Substitutions in a minibinder against a thioredoxin family protein

The target is a thioredoxin family protein from a Bacteroidota bacterium.

Target sequence: MKFWQVFLPLSLSAQIAWQPLHLAFERARYQDRLLLIYFYTPWCSPCVLMDQHSWAHPVIATYATANFHCVRLNAEDRDSLPFNGSLFPYLPELHANQLAYLLLEGKMEYPALVVMDPSGTVLLKLHGLIPVRLLDEILRYFGGGFYRSMSWEAFRKTYPSQL

Starting minibinder: DEDDFEDLFEFLIILYKNAKYFSEFSEFEDLIDELASLARQLKRAEEDGDSEAEREILKEQFRSYFEKLKEKLEEIFEKQ

Structure prediction before any mutation:
Amino acid sequence: MKFWQVFLPLSLSAQIAWQPLHLAFERARYQDRLLLIYFYTPWCSPCVLMDQHSWAHPVIATYATANFHCVRLNAEDRDSLPFNGSLFPYLPELHANQLAYLLLEGKMEYPALVVMDPSGTVLLKLHGLIPVRLLDEILRYFGGGFYRSMSWEAFRKTYPSQL
Amino acid sequence: DEDDFEDLFEFLIILYKNAKYFSEFSEFEDLIDELASLARQLKRAEEDGDSEAEREILKEQFRSYFEKLKEKLEEIFEKQ
């Protein structure tokens, strides 16, 4: 009487479809969605909170998976990371993977969130823990395309998060 | 609103100077560290070329943690 327990972990929690950055960037050219790039490190306490309370929230996970190419990136990854035909190593002098350093423009403060369009243009770069209500608004602002026609302030007044 | 954030930065300095008197409230350390990080970001936002959306979102991040800290401080003073 144990086979129904095999399905419980997957069917009871919403999960973001995290993918490697290089695949997300390639797929963005065919499925015209923004990239949502989340930077963390294993030692980052607020990153654990963001994982548990913001990214794990079912509304967030469902919307992010449906509307973005989602990337979760360890900024201190010791393995070389492929991106755009190049290979980016960990650099001891930076205490970081070079790819994360370049995308964050040297501001190695975690957690960090980058929203990028399919052309590689950075639309948003944030550092620090993002509470779930604010994250919901950020995701809808960019994923819904409102950033092309509305200011952030106008968007929030018109479409506040229900969370 | 830049003047408001200078006042908040001064408030954070006061909290740091008094944090040792609240050493038994270790749950404040993460909040104080996060607020200090966000305050530094707010102070340098124009120098960093942050967009208006980024600056407004950063203010909302800061306000969320600042309100959480205020709630915890009020709880402590109510118990005294």
């Amino acid at each position: 009487m144990k086979f129904w327990q095999v399905f419980l972990p997957l069917s009871l929690s919403a999960q973001i479809a995290w993918q490697p950055l290089h695949l997300a960037f390639e797929r963005a050219r065919y499925q015209d969605r923004l990239l949502l790039i989340y930077f963390y490190t294993p030692w980052c306490s607020p990153c654990v909170l963001m994982d548990q309370h913001s990214w794990a929230h079912p509304v967030i996970a469902t919307y992010a998976t449906a509307n973005f190419h989602c990337v979760r990136l360890n900024a201190e990854d010791r393995d070389s990371l492929p991106f755009n035909g190049s290979l980016f190593p960990y650099l001891p002098e930076l205490h970081a993977n070079q790819l994360a350093y370049l995308l964050l423009e040297g501001k190695m403060e975690y957690p960090a969130l980058v929203v990028m369009d399919p052309s590689g243009t950075v639309l948003l770069k944030l550092h620090g823990l993002i509470p779930v209500r604010l994250l919901d608004e950020i995701l809808r602002y960019f994923g819904g395309g409102f950033y092309r026609s509305m200011s952030w302030e106008a968007f929030r007044k018109t479409y506040p998060s229900q969370l | 609103d830049e003047d408001d954030f200078e006042d908040l930065f001064e408030f954070l300095i006061i909290l740091y100077k008094n944090a040792k008197y609240f050493s038994e409230f270790s749950e404040f350390e993460d909040l104080i560290d996060e607020l200090a990080s966000l305050a530094r970001q707010l102070k340098r936002a124009e120098e960093d070329g942050d967009s208006e959306a980024e600056r407004e979102i950063l203010k909302e991040q800061f306000r969320s943690y600042f309100e959480k800290l205020k709630e915890k401080l009020e709880e402590i003073f109510e118990k005294q």

All structures and outcomes here are computed predictions, with no experimental confirmation.

1. Once Q41L, D50I and E54S are introduced, the binder is predicted to bind far more loosely. In the starting design, E54 on helix 3 rests against target L124 and hydrogen-bonds to the backbone of target K125, while binder Q41 and D50 make little contact. The variant cannot be placed reliably on the target, and the starting design remains the current lead.

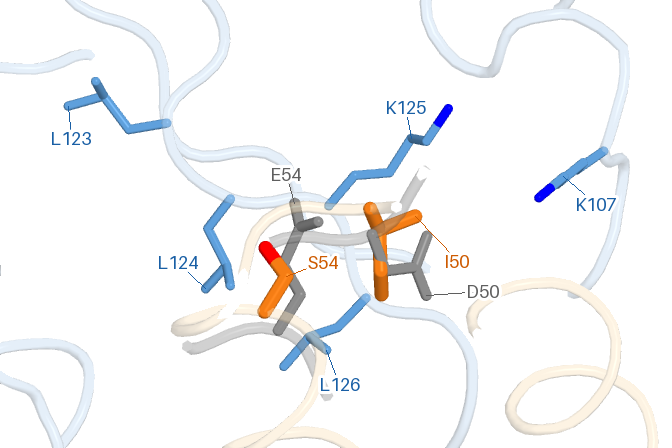
E54S and D50I near target K107 and L123 to L126, with old side chains gray, new ones orange and target residues blue. These views use one predicted model apiece and draw its polar contacts as dashes; the text counts only contacts that most of the models share.

2. As for E54L with R63Y, the binder ends up with much worse predicted binding. Replacing R63 removes a positive charge close to target R156, and leucine makes position 54 nonpolar. Both seem chemically reasonable, but no dependable complex emerges to show which is responsible, and both are dropped.

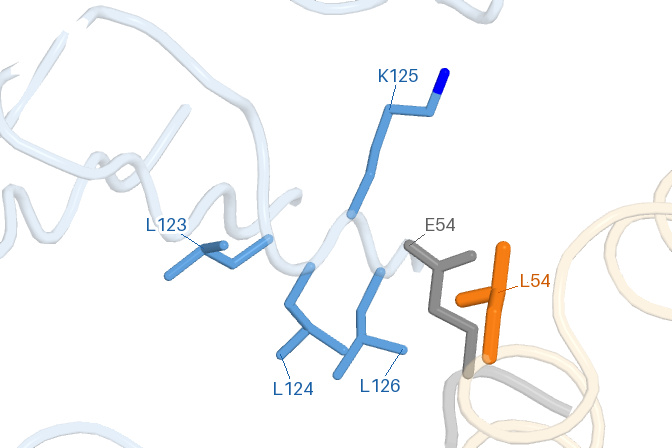
E54L, overlaid on the earlier pose, beside target L123 to L126.

3. Relative to the current lead, S37G, Q41L, R44M and E54L greatly weaken the modelled association, leaving no clear binding mode. Methionine cannot keep the salt bridge from R44 to target E109, and glycine may destabilize helix 2. Either could contribute, but the four effects cannot be separated.

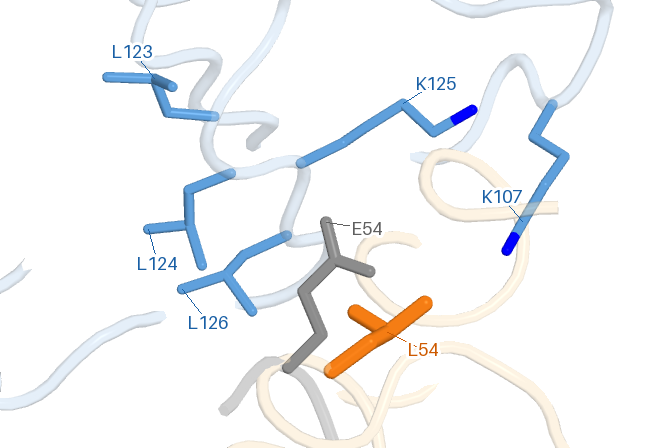
E54L, overlaid on the earlier pose, with target K107 and L123 to L126.

4. Summary for A53G: a large predicted setback. A53 only grazes target W152, so its contacts hardly explain why the variant finds no settled position. Glycine favors a helix much less than alanine does, and it may loosen this part of helix 3.

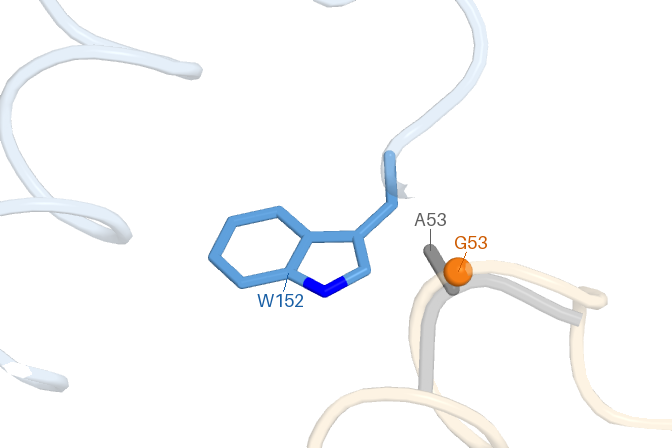
A53G, overlaid on the earlier pose, near target W152.

5. Predicted binding by the E34R, L38A, E54I and E56M variant trails that of the current lead by far. In the lead, E34 and E54 hydrogen-bond to the target backbone at L129 and K125, L38 brushes target H127, and E56 lies against target W152 and E153. With all these sites altered and no reliable complex, the cause stays open.

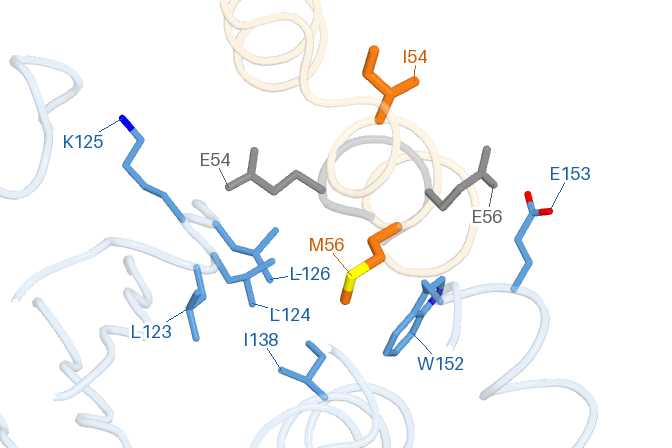
E54I and E56M, overlaid on the earlier pose, near target L124, K125, W152 and E153.

6. Once E34K is made alone, the binder is expected to bind far more loosely, with no convincing placement. Lysine cannot accept a hydrogen bond from the backbone of target L129 as glutamate can, and it reverses the charge. A positive side chain seems unwelcome here, which would also fit the variant containing E34R.

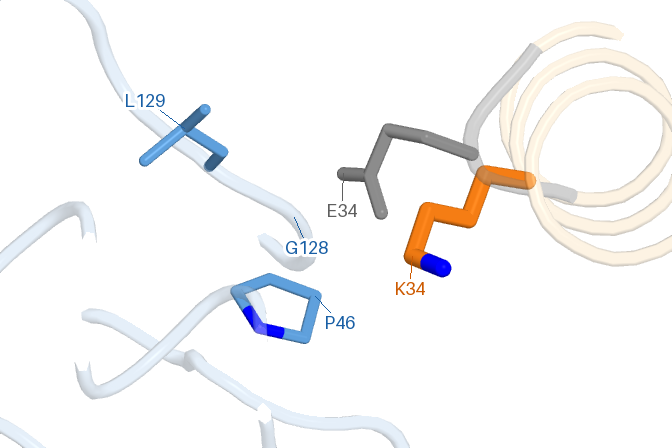
E34K near target P46, G128 and L129.

7. As for I57M, the binder ends up binding much worse in the prediction, and its position on the target becomes uncertain. I57 sits among the hydrophobic target residues L126, L134, I138 and W152. Methionine is also nonpolar, so the site probably prefers the compact, branched shape of isoleucine to a longer, flexible chain.

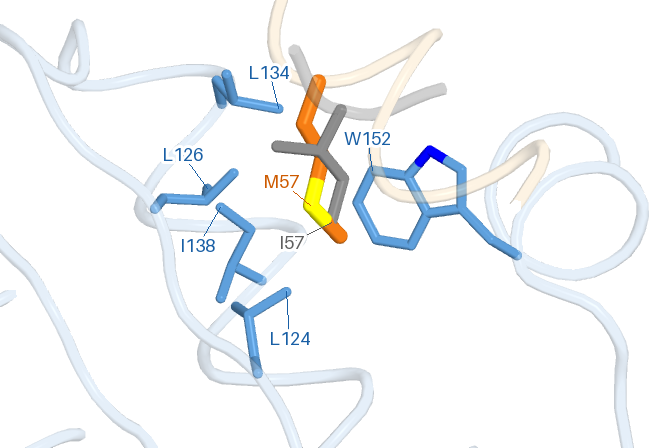
I57M among target L124, L126, L134, I138 and W152.

8. Relative to the current lead, still the starting design, Q61L strengthens the predicted association. Glutamine hydrogen-bonds to the target backbone at H127, G128 and L129, whereas leucine nestles against target I130, P131 and L134. Covering this nonpolar patch may be worth more than those bonds, although contacts also shift elsewhere. Binder S37 and R40 engage target E109 in place of R44, and Q41 settles against target H127, while E54 loses its bond to target K125 and I57 leaves target L134. This variant becomes the current lead.

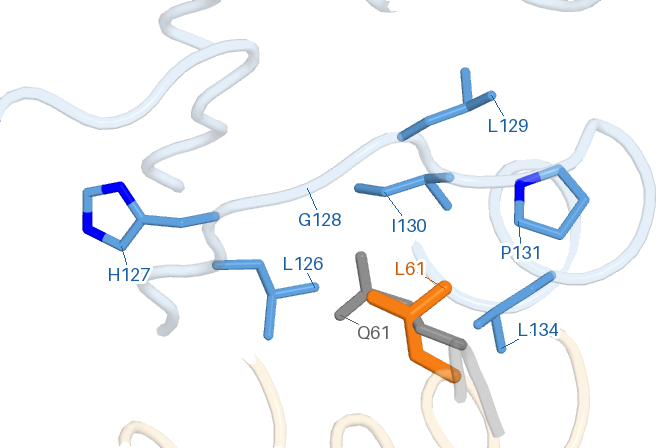
Q61L beside target L126 to P131 and L134.

9. Summary for Q41K, S51N and E60W: a large predicted setback, with no trustworthy complex. In the lead, Q41 hydrogen-bonds to the backbone of target H127, and E60 forms a salt bridge with target R156. Tryptophan cannot make that bridge and lysine may disturb the backbone bond, but neither is tested alone.

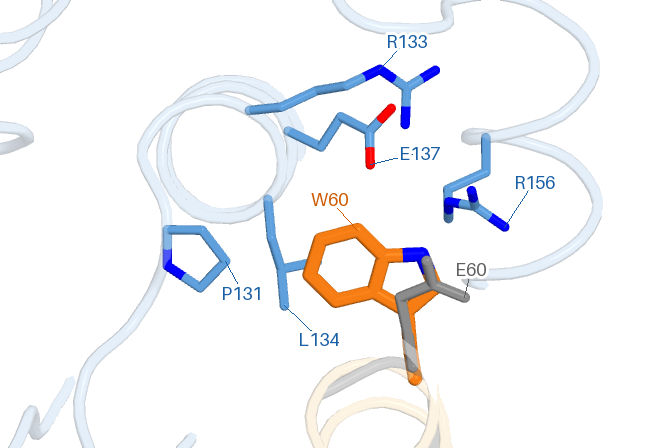
E60W, overlaid on the earlier pose, near target P131, L134 and R156.

10. Predicted binding by the E34N and E60D variant surpasses that of the current lead, and both substitutions are kept. E34 by now only skims the target, and N34 makes no lasting contact. The shorter D60 gives up contact with target L134 but keeps the salt bridge to target R156, lies against that residue and hydrogen-bonds to target W152. Binder I57 also reaches target F142, while binder E52 withdraws from around target E153, a like charge. The contacts suggest a role for D60 without isolating it.

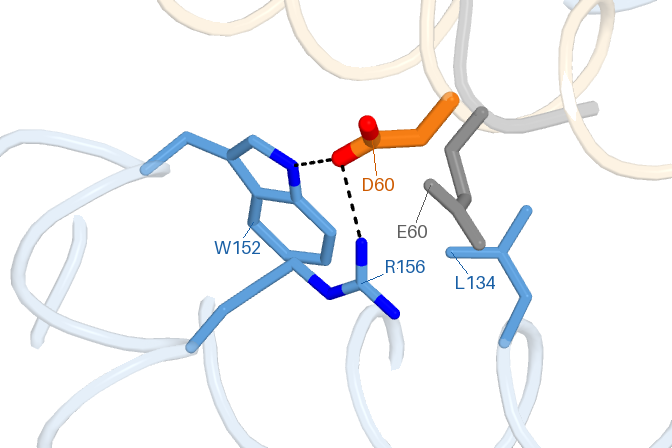
E60D with target L134, W152 and R156.

11. Once Q41R and A53T are introduced, the binder is predicted to hold the target far more loosely. T53 touches target Y141 just as alanine does. R41, however, loses the glutamine's hydrogen bond and packing at target H127 and brings a positive charge near target K107. The contacts of S37 with target E109 and of L61 with target I130 also disappear. Arginine is the likelier cause, though threonine may contribute, and neither is kept.

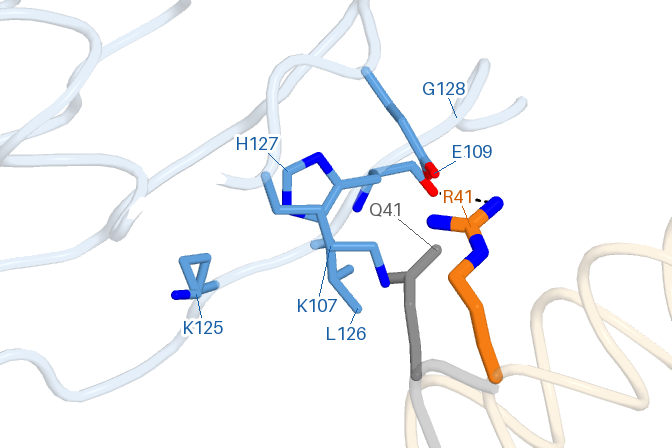
Q41R near target K107, E109 and H127.

12. As for F5Y, D50K and Y65T, the binder ends up with better predicted binding, and all three carry forward. Unlike D50, the loop residue K50 hydrogen-bonds to the backbone of target K125, and binder E54 regains its own bond there. T65 gives up the tyrosine's bond to the backbone of target L129, and position 5 has no steady contact either way. Firmer attachment around target K125 may explain the net gain.

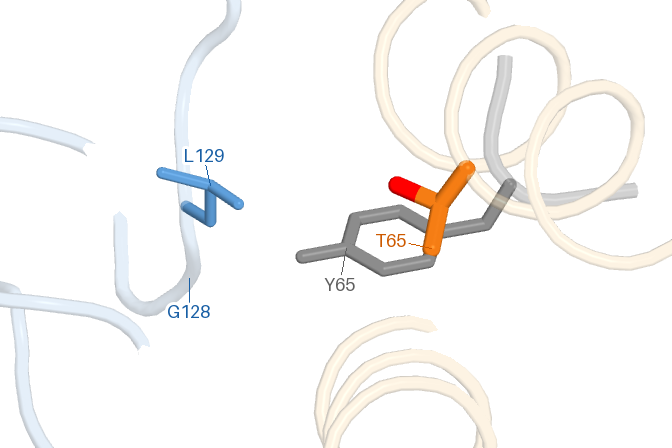
Y65T near target G128 and L129.

13. Relative to the current lead, S26E leaves the modelled association about the same. Neither serine nor glutamate at this helix 2 position makes steady contact with the target, which probably explains why the added charge matters little. The lead retains S26.

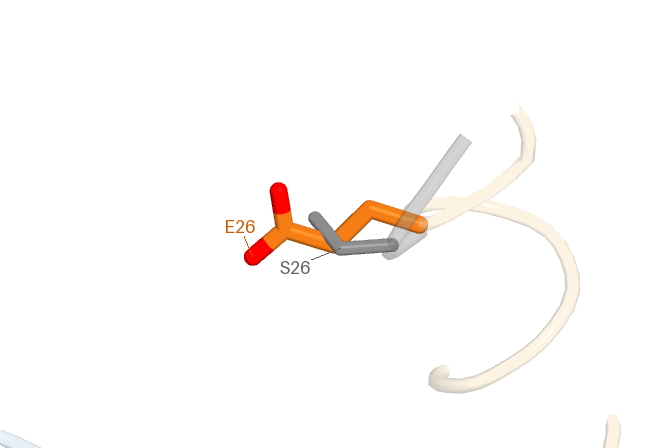
S26E, with no target residue close enough to be drawn.

14. Summary for Q41F with E56R: a large predicted setback. Arginine would remove the like-charge pairing of E56 with target E153, but might upset packing against target W152. A phenylalanine side chain cannot reproduce the hydrogen bond from Q41 to target H127. No reliable complex is available to distinguish these possibilities, and the lead stands.

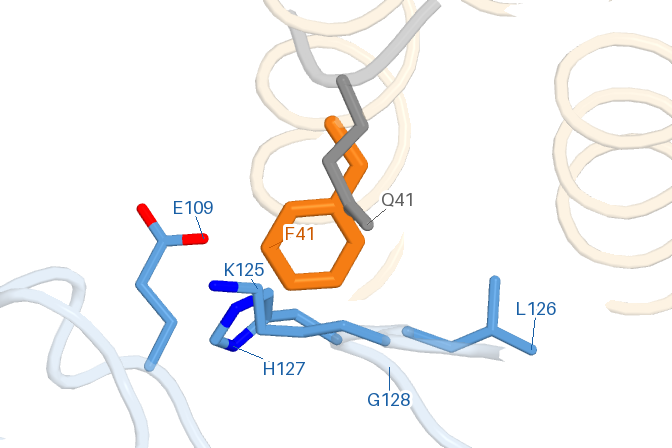
Q41F, overlaid on the earlier pose, near target E109 and K125 to G128.

15. Predicted binding by the F11E, N34Q, S51N and E54L variant surpasses that of the current lead, and all four are adopted. Where N34 at most brushes the target, the longer Q34 lies against target G128 and L129 and hydrogen-bonds to the L129 backbone. N51 turns a glancing contact with target L123 into a backbone hydrogen bond. L54 keeps the packing against target L124, and position 11 remains without steady contact. Binder positions 50 and 54 both lose their bonds to target K125, I57 leaves target F142, and L61 replaces I57 against target L126. The new backbone bonds may outweigh these losses. E54L also appears in two rejected variants, a reminder that a group's outcome says little about any one member.

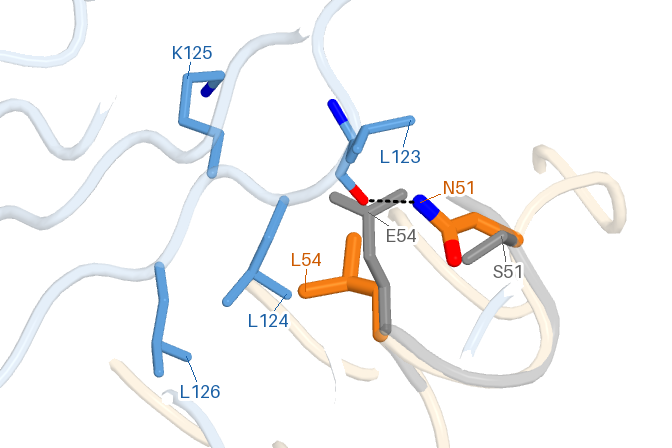
E54L and S51N beside target L123 to L126.

This last variant is the best overall, with a confidently modelled interface and far better predicted binding than the starting design. It carries F5Y, F11E, E34Q, D50K, S51N, E54L, E60D, Q61L and Y65T.

Final sequence: DEDDYEDLFEELIILYKNAKYFSEFSEFEDLIDQLASLARQLKRAEEDGKNEALREILKDLFRSTFEKLKEKLEEIFEKQ

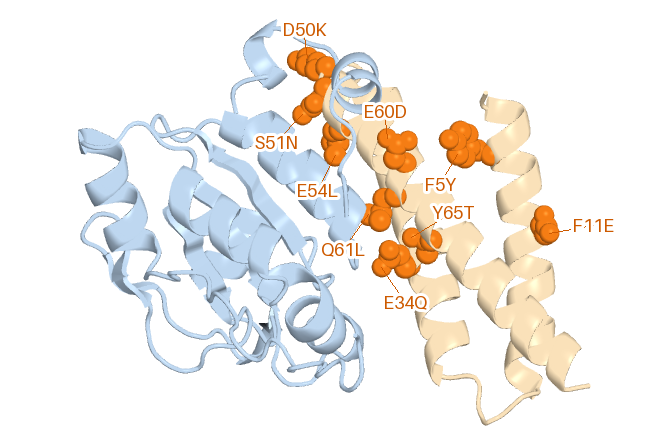
The final complex, with the target pale blue, the binder pale orange and side chains that differ from the start as orange spheres.

The predictions favor a binder with branched hydrophobic side chains along helix 3, where L54, I57, L58 and L61 cover target L124, L126, I130, L134, I138 and W152. Single substitutions support leucine over glutamine at 61, isoleucine over methionine at 57, and alanine over glycine at 53.

Around this core, the favored contacts are polar. The neutral amides of binder Q34, Q41 and N51 suit the target backbone at L129, H127 and L123. Binder S37 and R40 offer a hydroxyl and a positive charge to target E109, and a short acidic side chain at 60 meets target R156 and W152.

The predictions argue most directly against lysine at binder position 34, glycine at 53 and methionine at 57. Replacing Q41 or putting tryptophan at 60 also looks risky, although that evidence comes only from combined substitutions.